# Mutating a nanobody against a lincosamide nucleotidyltransferase

The target is a lincosamide nucleotidyltransferase from Weizmannia sp. CD-2023.

Target sequence: MTKKEHTTITELFQVLDLLESLDMQFWLDGGWGVDVLYGQQTRLHRDIDIDFDANYTDQLLDLLQERGYQIETNWLPTRVELYSKELGYIDIHPFCLECGRHFQTSRLGWRLV

Starting nanobody, numbered sequentially along the chain: QVQLVESGGGSVQAGGSLRLSCAASGSIDSIFATGWYRQAPGKQRELVAAIMIGGITEYADFVKGRFTISRDNAKNTVYLQMNSLKPEDTAVYYCKAVDFRRSGGYSSYGYWGQGTQVTVSS

Co-folded model of the target and the binder:
Amino acid sequence: MTKKEHTTITELFQVLDLLESLDMQFWLDGGWGVDVLYGQQTRLHRDIDIDFDANYTDQLLDLLQERGYQIETNWLPTRVELYSKELGYIDIHPFCLECGRHFQTSRLGWRLV
Amino acid sequence: QVQLVESGGGSVQAGGSLRLSCAASGSIDSIFATGWYRQAPGKQRELVAAIMIGGITEYADFVKGRFTISRDNAKNTVYLQMNSLKPEDTAVYYCKAVDFRRSGGYSSYGYWGQGTQVTVSS
């Protein structure tokens, strides 16, 4: 079985639409986050990396699994990696809005506003 | 804030062509990508094509070879050229512009236009 090696811009749009349905605060991170900041795609990306309001963790996991994602790595509270045949890989990282940090704060440097 | 205005919709016979426009105005410097969506009555809105500010384009499988997305940077306008139209393409077409640089957390990355109707008759 061959899994998708890269995530495309159309898959990114579809993932963003899905996340927006939750009325939840979230952010692009990782390589896609870098490309958006520079206004161009600089390389092929395996994953979509999302930071999200940690209060929505159960809702987000339910939504993703309903959309066809399956959990591949569960390292909560730090991160969960999921895979969908249609949409590829997503890495989700809970962010504590009340304290202004991830559960792994060393990854915060470039995405701060 | 960003405003998007779609235009170019209308009625056409099957096999015909239409060119949709999505004109962007306002604080547009932060838009990184624009997508075209469509929604037929009673159906969910679906992505048709997308273009990044750097020029990379992608298409849904059901429109590949028939539709072309492009951008005119001087006019801040994204186009969807639709050829070989089928009755199944009848829908309201919407554009969405994705803005990553909005401060704070986002419950939405994008701005939506109000839509333009495309009707393809047999």
């Amino acid at each position: 079985m061959t899994k998708k090696e890269h995530t495309t811009i159309t898959e990114l749009f579809q993932v963003l639409d899905l996340l927006e349905s939750l009325d939840m605060q979230f952010w692009l991170d990782g390589g896609w986050g870098v490309d958006v900041l520079y206004g161009q795609q600089t390389r092929l990306h395996r994953d979509i990396d999302i930071d999200f309001d940690a209060n929505y963790t159960d809702q987000l996991l339910d939504l993703l699994q309903e959309r066809g994602y399956q959990i591949e790595t569960n390292w909560l509270p730090t991160r969960v990696e999921l895979y969908s045949k249609e949409l590829g890989y997503i890495d989700i990282h809970p962010f504590c809005l009340e304290c202004g940090r991830h559960f792994q704060t060393s990854r915060l440097g470039w995405r701060l506003v | 804030q960003v405003q998007l205005v779609e235009s170019g919709g209308g009625s056409v016979q099957a096999g015909g062509s239409l060119r949709l426009s999505c004109a962007a105005s306002g604080s547009i410097d932060s838009i990184f990508a624009t997508g075209w969506y469509r929604q037929a009555p009673g159906k969910q809105r679906e992505l048709v094509a997308a273009i990044m500010i750097g020029g990379i384009t992608e298409y849904a499988d059901f429109v590949k070879g028939r539709f072309t997305i492009s951008r005119d940077n001087a006019k801040n306008t994204v186009y969807l050229q639709m050829n070989s139209l089928k009755p199944e393409d009848t829908a309201v077409y919407y554009c969405k512009a994705v803005d990553f640089r909005r401060s704070g957390g986002y419950s939405s990355y994008g701005y939506w236009g109000q839509g333009t109707q495309v009707t393809v008759s047999s």

All structures and effects described here come from computation, and none from experiment.

## Round 1: p.Gly110Ala

Q: Would the p.Gly110Ala variant be predicted to bind the target more weakly than the starting nanobody, or more strongly?

A: Probably neither; the two are roughly equal. Glycine and alanine at this CDR3 position both only graze target Glu20, so the added methyl group seems to find little to do. The starting nanobody remains the parent sequence.

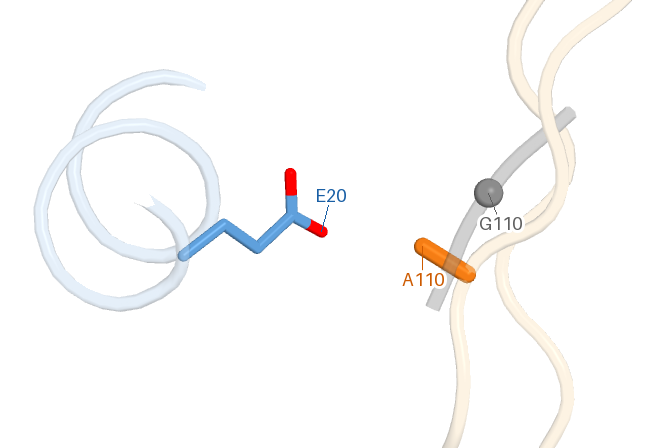
The p.Gly110Ala mutation near target Glu20, with the old side chain in gray, the new one in orange and target residues in blue. Each close-up shows one of several predicted models, with close polar atoms joined by dashes; the text follows the consensus of the predictions, so the two can differ.

## Round 2: p.Phe32Gly/p.Glu58Asp/p.Ser107Leu

Q: Which direction does the predicted affinity move with p.Phe32Gly/p.Glu58Asp/p.Ser107Leu?

A: Upward. In CDR2, the shorter Asp58 keeps glutamate's hydrogen bonds to target Thr8 and Thr10 and to the backbone of Ile9 and Thr10. CDR3 residue 107 moves from target Asp23 and Met24 to Gln25, while CDR1 residue 32 gives up most of its contact with target Val36. The gain cannot be assigned to any one mutation, and all three enter the parent sequence.

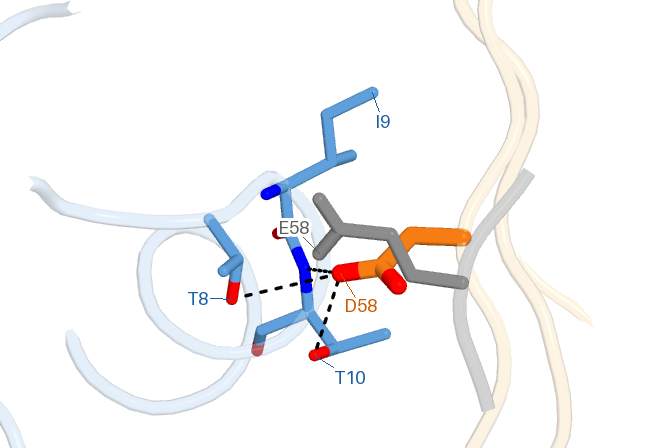
The p.Glu58Asp mutation with target Thr8, Ile9 and Thr10.

## Round 3: p.Gly32Lys/p.Gly105His/p.Tyr109Gly

Q: In the predictions, does p.Gly32Lys/p.Gly105His/p.Tyr109Gly undermine what the parent sequence already does well?

A: No, it keeps pace. Binder Lys32 brushes target Leu37 instead of Val36, and His105 skims target Gln25, Phe26 and Trp27. Binder Tyr109 hardly reaches target Glu20 in this parent, which may explain why its ring is dispensable. None of the mutations is kept.

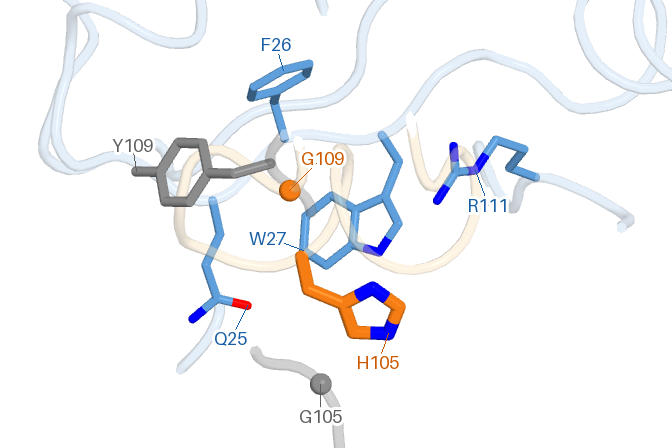
The p.Gly105His/p.Tyr109Gly mutations near target Gln25, Phe26 and Trp27, with the old binder laid onto the new pose.

## Round 4: p.Ser103Asn/p.Tyr106Leu/p.Ser108Tyr

Q: Does p.Ser103Asn/p.Tyr106Leu/p.Ser108Tyr bring about stronger predicted binding than that of the parent sequence?

A: Yes, much stronger. Three CDR3 positions with little or no contact all engage. Binder Tyr108 lies against target Leu16, Glu20 and Phe26, hydrogen-bonds to Glu20 and pairs its backbone with that of Phe26. Binder Leu106 pairs backbones with target Leu28 and nestles among Leu28, Gly33, Val36 and Leu37. The backbone of binder Asn103 bonds to target Trp27.

Together they appear to fasten the loop along a target strand while covering nonpolar surface. All three are carried forward.

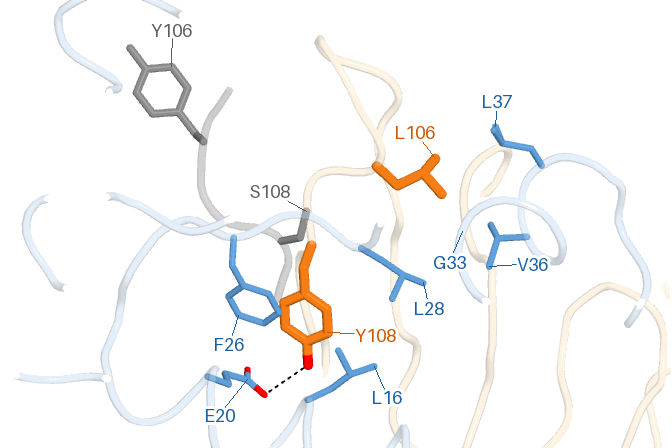
The p.Tyr106Leu/p.Ser108Tyr mutations with target Leu16, Glu20, Phe26, Leu28, Val36 and Leu37, with the old binder laid onto the new pose.

## Round 5: p.Met52Ile/p.Lys96Arg/p.Gly110Asn

Q: Would the p.Met52Ile/p.Lys96Arg/p.Gly110Asn variant be a stronger or a weaker candidate for binding the target?

A: Far weaker, the predictions suggest. In CDR2, residue 52 trades target Trp32 for Gln40. In CDR3, Arg96 preserves lysine's salt bridges to target Asp17 and Glu20, and Asn110 settles against Glu20. However, hydrogen bonds from binder Asp58 to target Ile9 and from binder Asn103 to target Trp27 disappear. The cost may be spread across the interface, and the parent sequence stands.

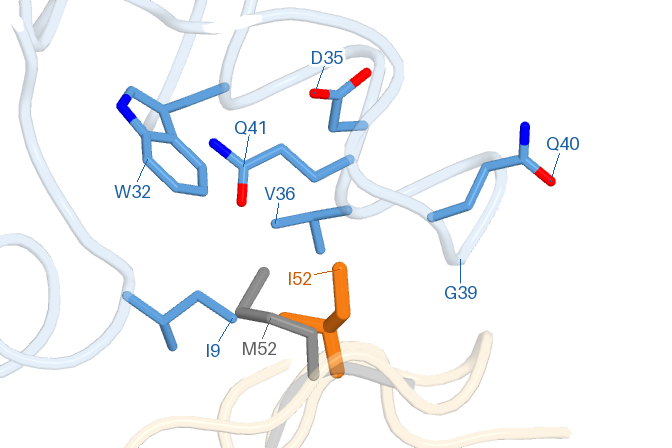
The p.Met52Ile mutation with target Ile9, Trp32 and Gln40 among its neighbors.

## Round 6: p.Gly54His/p.Gly104Trp

Q: Does p.Gly54His/p.Gly104Trp improve predicted binding to the target?

A: No, it makes it much worse. CDR2 His54 still bonds to the backbone of target Gly39, but glycine's backbone-to-backbone pairing is gone. CDR3 Trp104 reaches target Phe95 and Gly100, while framework Tyr37 loses its hold on target Phe13. Either larger side chain could be disturbing the fit, and neither is kept.

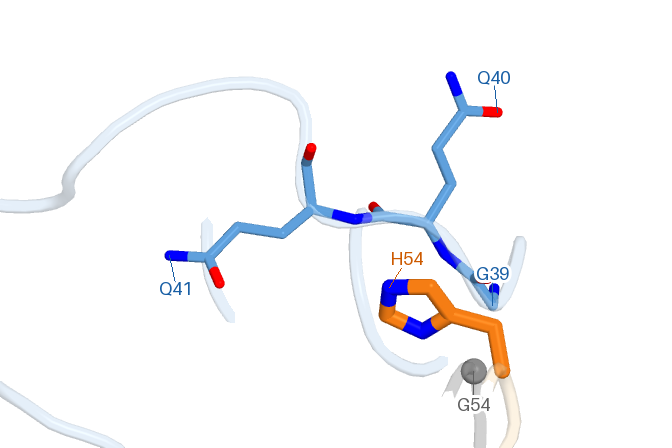
The p.Gly54His mutation with target Gly39, Gln40 and Gln41.

## Round 7: p.Tyr108Leu

Q: Would the p.Tyr108Leu variant be expected to bind more weakly than the parent sequence, or more strongly?

A: Much more weakly, most likely. Leucine still touches target Leu16 and Phe26 and adds Leu28, but it loses both the hydrogen bond to Glu20 and the backbone pairing with Phe26. Nonpolar contact alone seems insufficient here, so the binder retains Tyr108.

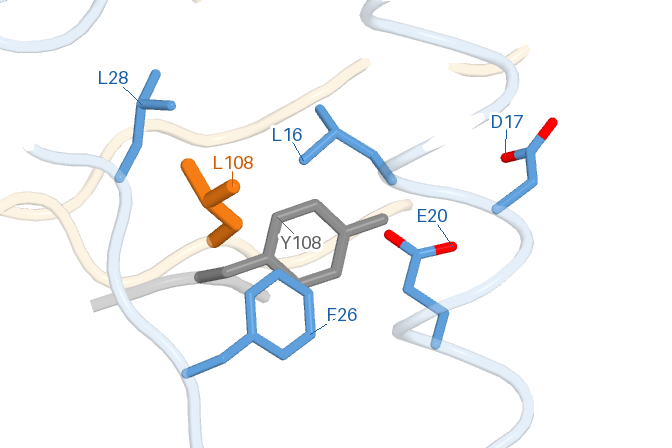
The p.Tyr108Leu mutation with target Leu16, Glu20, Phe26 and Leu28.

## Round 8: p.Met52Ile

Q: Which direction does the computed affinity move with p.Met52Ile alone?

A: Downward. As in round 5, the binder residue keeps target Ile9 but exchanges Trp32 for Gln40. The long, flexible methionine probably reaches into this site better than branched isoleucine, and it stays. The drop is smaller than in round 5, suggesting that the other mutations there add to the cost.

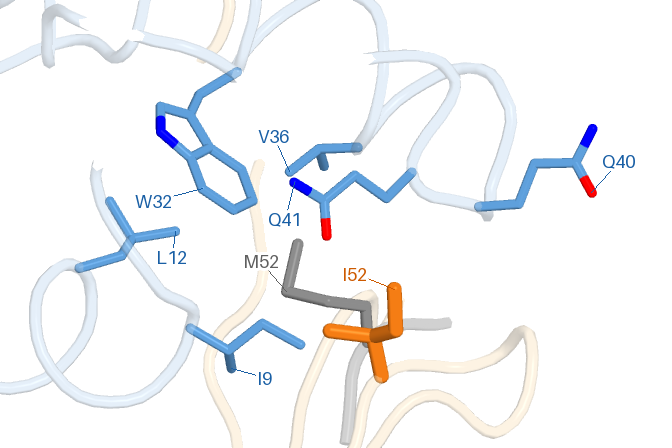
The p.Met52Ile mutation with target Ile9, Trp32, Val36 and Gln40.

## Round 9: p.Phe100Val

Q: Is p.Phe100Val predicted to undermine what the parent sequence already does well?

A: No, it builds on it. This CDR3 valine keeps phenylalanine's contacts with target Leu28 and Val36 and adds Leu37. Binder Leu106 lets go of target Leu28 and Val36, but binder Met52 gains target Asp35, Gly39 and Gln40. A compact nonpolar side chain may let the loops sit more closely. Val100 joins the parent sequence.

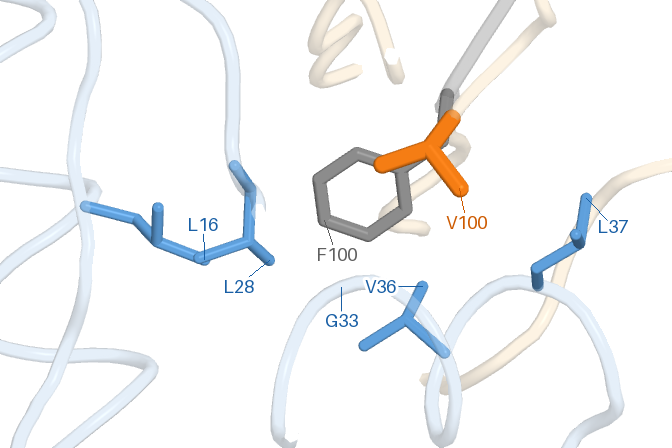
The p.Phe100Val mutation with target Leu28, Val36 and Leu37.

## Round 10: p.Tyr108Phe

Q: Does p.Tyr108Phe bring about stronger modelled binding than that of the parent sequence?

A: No, it weakens sharply. Phenylalanine lacks only tyrosine's hydroxyl, yet it behaves like leucine, touching target Leu16, Phe26 and Leu28 without the bonds to Glu20 and Phe26. Binder Ile53 also loses its backbone bond to target Gly39. The hydroxyl's link to Glu20 likely holds the residue in register, and Tyr108 stays.

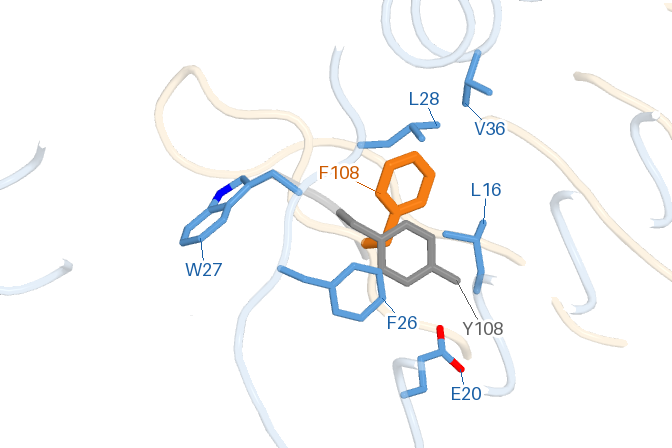
The p.Tyr108Phe mutation with target Leu16, Glu20, Phe26 and Leu28.

## Round 11: p.Val100Met/p.Leu107Tyr

Q: Would the p.Val100Met/p.Leu107Tyr variant be a stronger or a weaker candidate for binding?

A: Much weaker, by prediction. Binder Met100 misses target Leu37, as phenylalanine does, and residue 107 leaves target Trp27 for Gln25. The backbone bonds from binder Asn103 and Leu106 to target Trp27 and Leu28 both vanish. The bulkier pair may pry CDR3 from the strand, and both mutations are dropped.

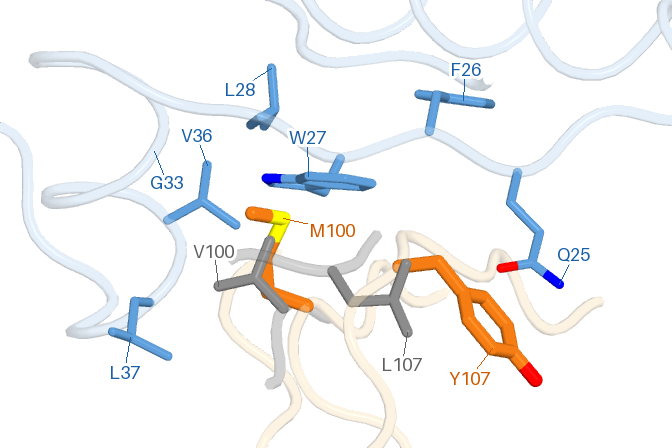
The p.Val100Met/p.Leu107Tyr mutations with target Gln25, Trp27, Leu28, Val36 and Leu37.

## Round 12: p.Arg101Thr

Q: Does p.Arg101Thr improve predicted binding?

A: No, it makes it far worse. Neither residue at this CDR3 position touches the target consistently, so direct contacts do not explain the result. Elsewhere, binder Ile53, Lys96 and Val100 lose contacts with target Gly39, Phe13 and Leu28, respectively, perhaps through a change in loop shape. Arg101 is retained.

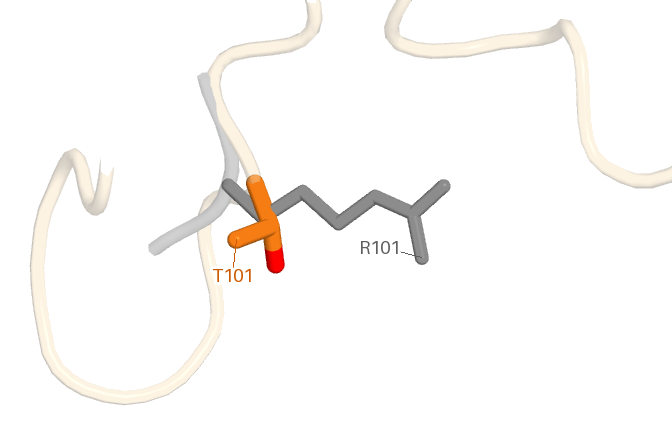
The p.Arg101Thr mutation, with no target residue close enough to be drawn.

## Round 13: p.Gly54Arg/p.Asp99Thr

Q: Would the p.Gly54Arg/p.Asp99Thr variant be predicted to bind more weakly than the parent sequence, or more strongly?

A: More strongly, most likely. Unlike histidine, binder Arg54 preserves the backbone pairing with target Gly39. It also bonds to the backbone of target Tyr38 and rests against Gln40. In CDR3, Thr99 only brushes target Val36, but neighboring Val98 now packs against it. Binder Asp58 loses one bond to target Thr10. The mutations' separate contributions are unknown, and both are carried forward.

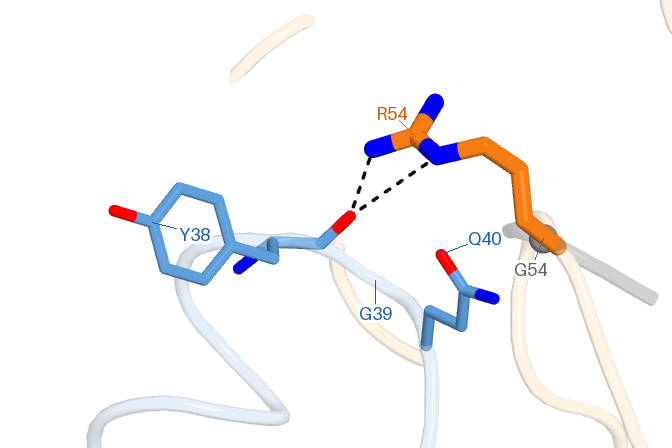
The p.Gly54Arg mutation with target Tyr38, Gly39 and Gln40.

## Round 14: p.Gly32Asp/p.Ile53Met/p.Arg102Gln

Q: Which direction does the expected affinity move with p.Gly32Asp/p.Ile53Met/p.Arg102Gln?

A: Downward. Binder Met53 keeps the backbone bond to target Gly39, while Gln102 loses arginine's faint contact with target Leu37. Binder Asp32 puts a charge against nonpolar target Val36, a plausible cost, and binder Asp58 loses its bond to target Thr8. No single cause is isolated, and the parent sequence is unchanged.

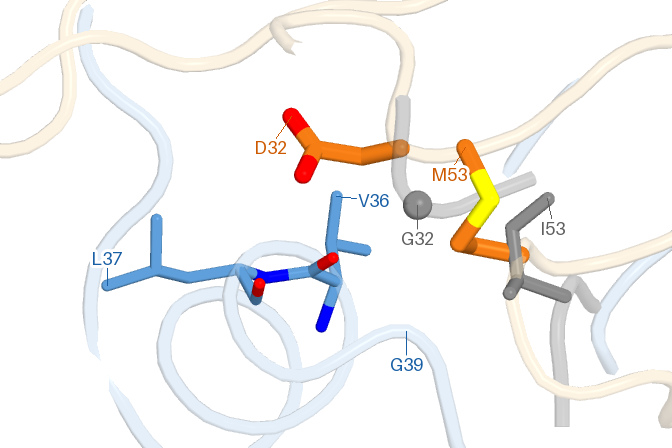
The p.Gly32Asp/p.Ile53Met mutations with target Val36, Leu37 and Gly39.

## Round 15: p.Val98Ile

Q: Is p.Val98Ile expected to undermine what the parent sequence already does well?

A: No, it keeps pace. Both side chains at this CDR3 position meet target Phe13, Leu16 and Val36. The nonpolar patch apparently accepts an extra carbon without rewarding it, so Val98 remains.

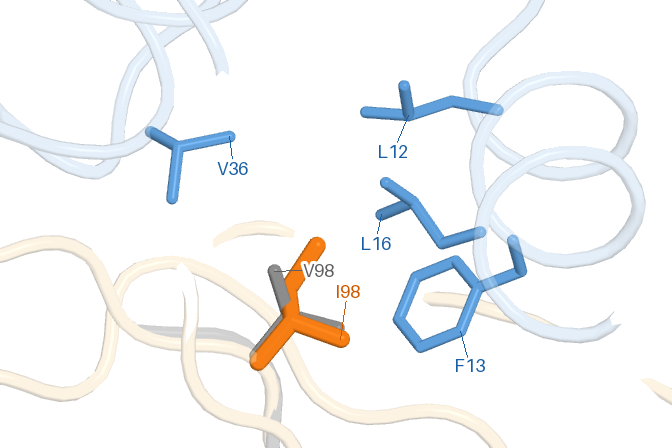
The p.Val98Ile mutation with target Phe13, Leu16 and Val36.

## Round 16: p.Ile53Pro/p.Leu106Pro/p.Tyr108Arg

Q: Does p.Ile53Pro/p.Leu106Pro/p.Tyr108Arg bring about stronger predicted binding than that of the parent sequence?

A: No, it weakens greatly, and the pose shifts. Proline has no backbone NH to donate, which may explain why binder residues 53 and 106 no longer pair with target Gly39 and Leu28. Binder Arg108 makes no lasting contact, forfeiting all of tyrosine's interactions. None of the three is kept.

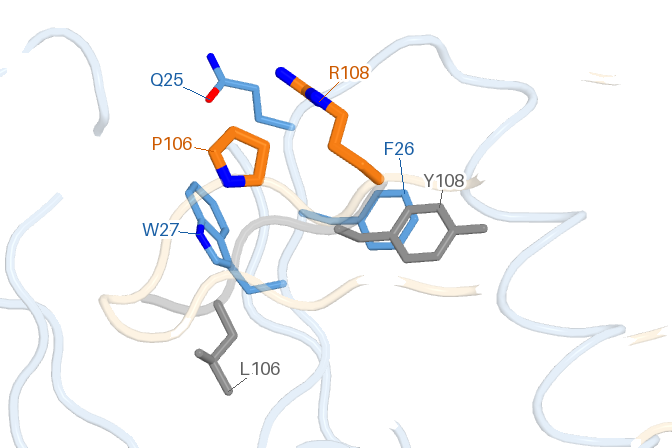
The p.Leu106Pro/p.Tyr108Arg mutations near target Gln25, Phe26 and Trp27, with the old binder laid onto the new pose.

## The final design and what the target favors

The best design combines the mutations of rounds 2, 4, 9 and 13. Its interface is modelled with confidence, and its predicted binding far exceeds that of the starting nanobody.

Final sequence: QVQLVESGGGSVQAGGSLRLSCAASGSIDSIGATGWYRQAPGKQRELVAAIMIRGITDYADFVKGRFTISRDNAKNTVYLQMNSLKPEDTAVYYCKAVTVRRNGGLLYYGYWGQGTQVTVSS

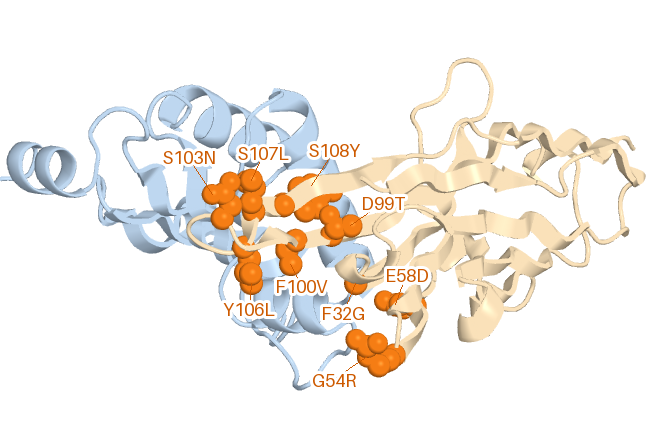
The final complex, with the target in pale blue, the binder in pale orange and side chains that differ from the start as orange spheres.

The predictions favor a CDR3 bonded along target Phe26 to Leu28 through the backbones of binder residues 103, 106 and 108. Binder position 108 calls for tyrosine, which combines packing with a hydrogen bond to target Glu20. Aliphatic side chains suit the nearby nonpolar surface: valine or isoleucine at 98, valine at 100 and leucine at 106 and 107. Binder Lys96 supplies a positive charge for target Asp17 and Glu20, while framework Tyr37 and Leu47 cover target Phe13.

In CDR2, the predictions favor flexible Met52, backbone bonds from residues 53 and 54 to target Gly39, and an acidic residue at 58 facing target Thr8 and Thr10. They disfavor replacing binder Tyr108, isoleucine at 52, phenylalanine at 100 and threonine in place of Arg101. Prolines at the backbone-pairing positions and bulky aromatics at 104 or 107 also look risky, though these appear only alongside other mutations.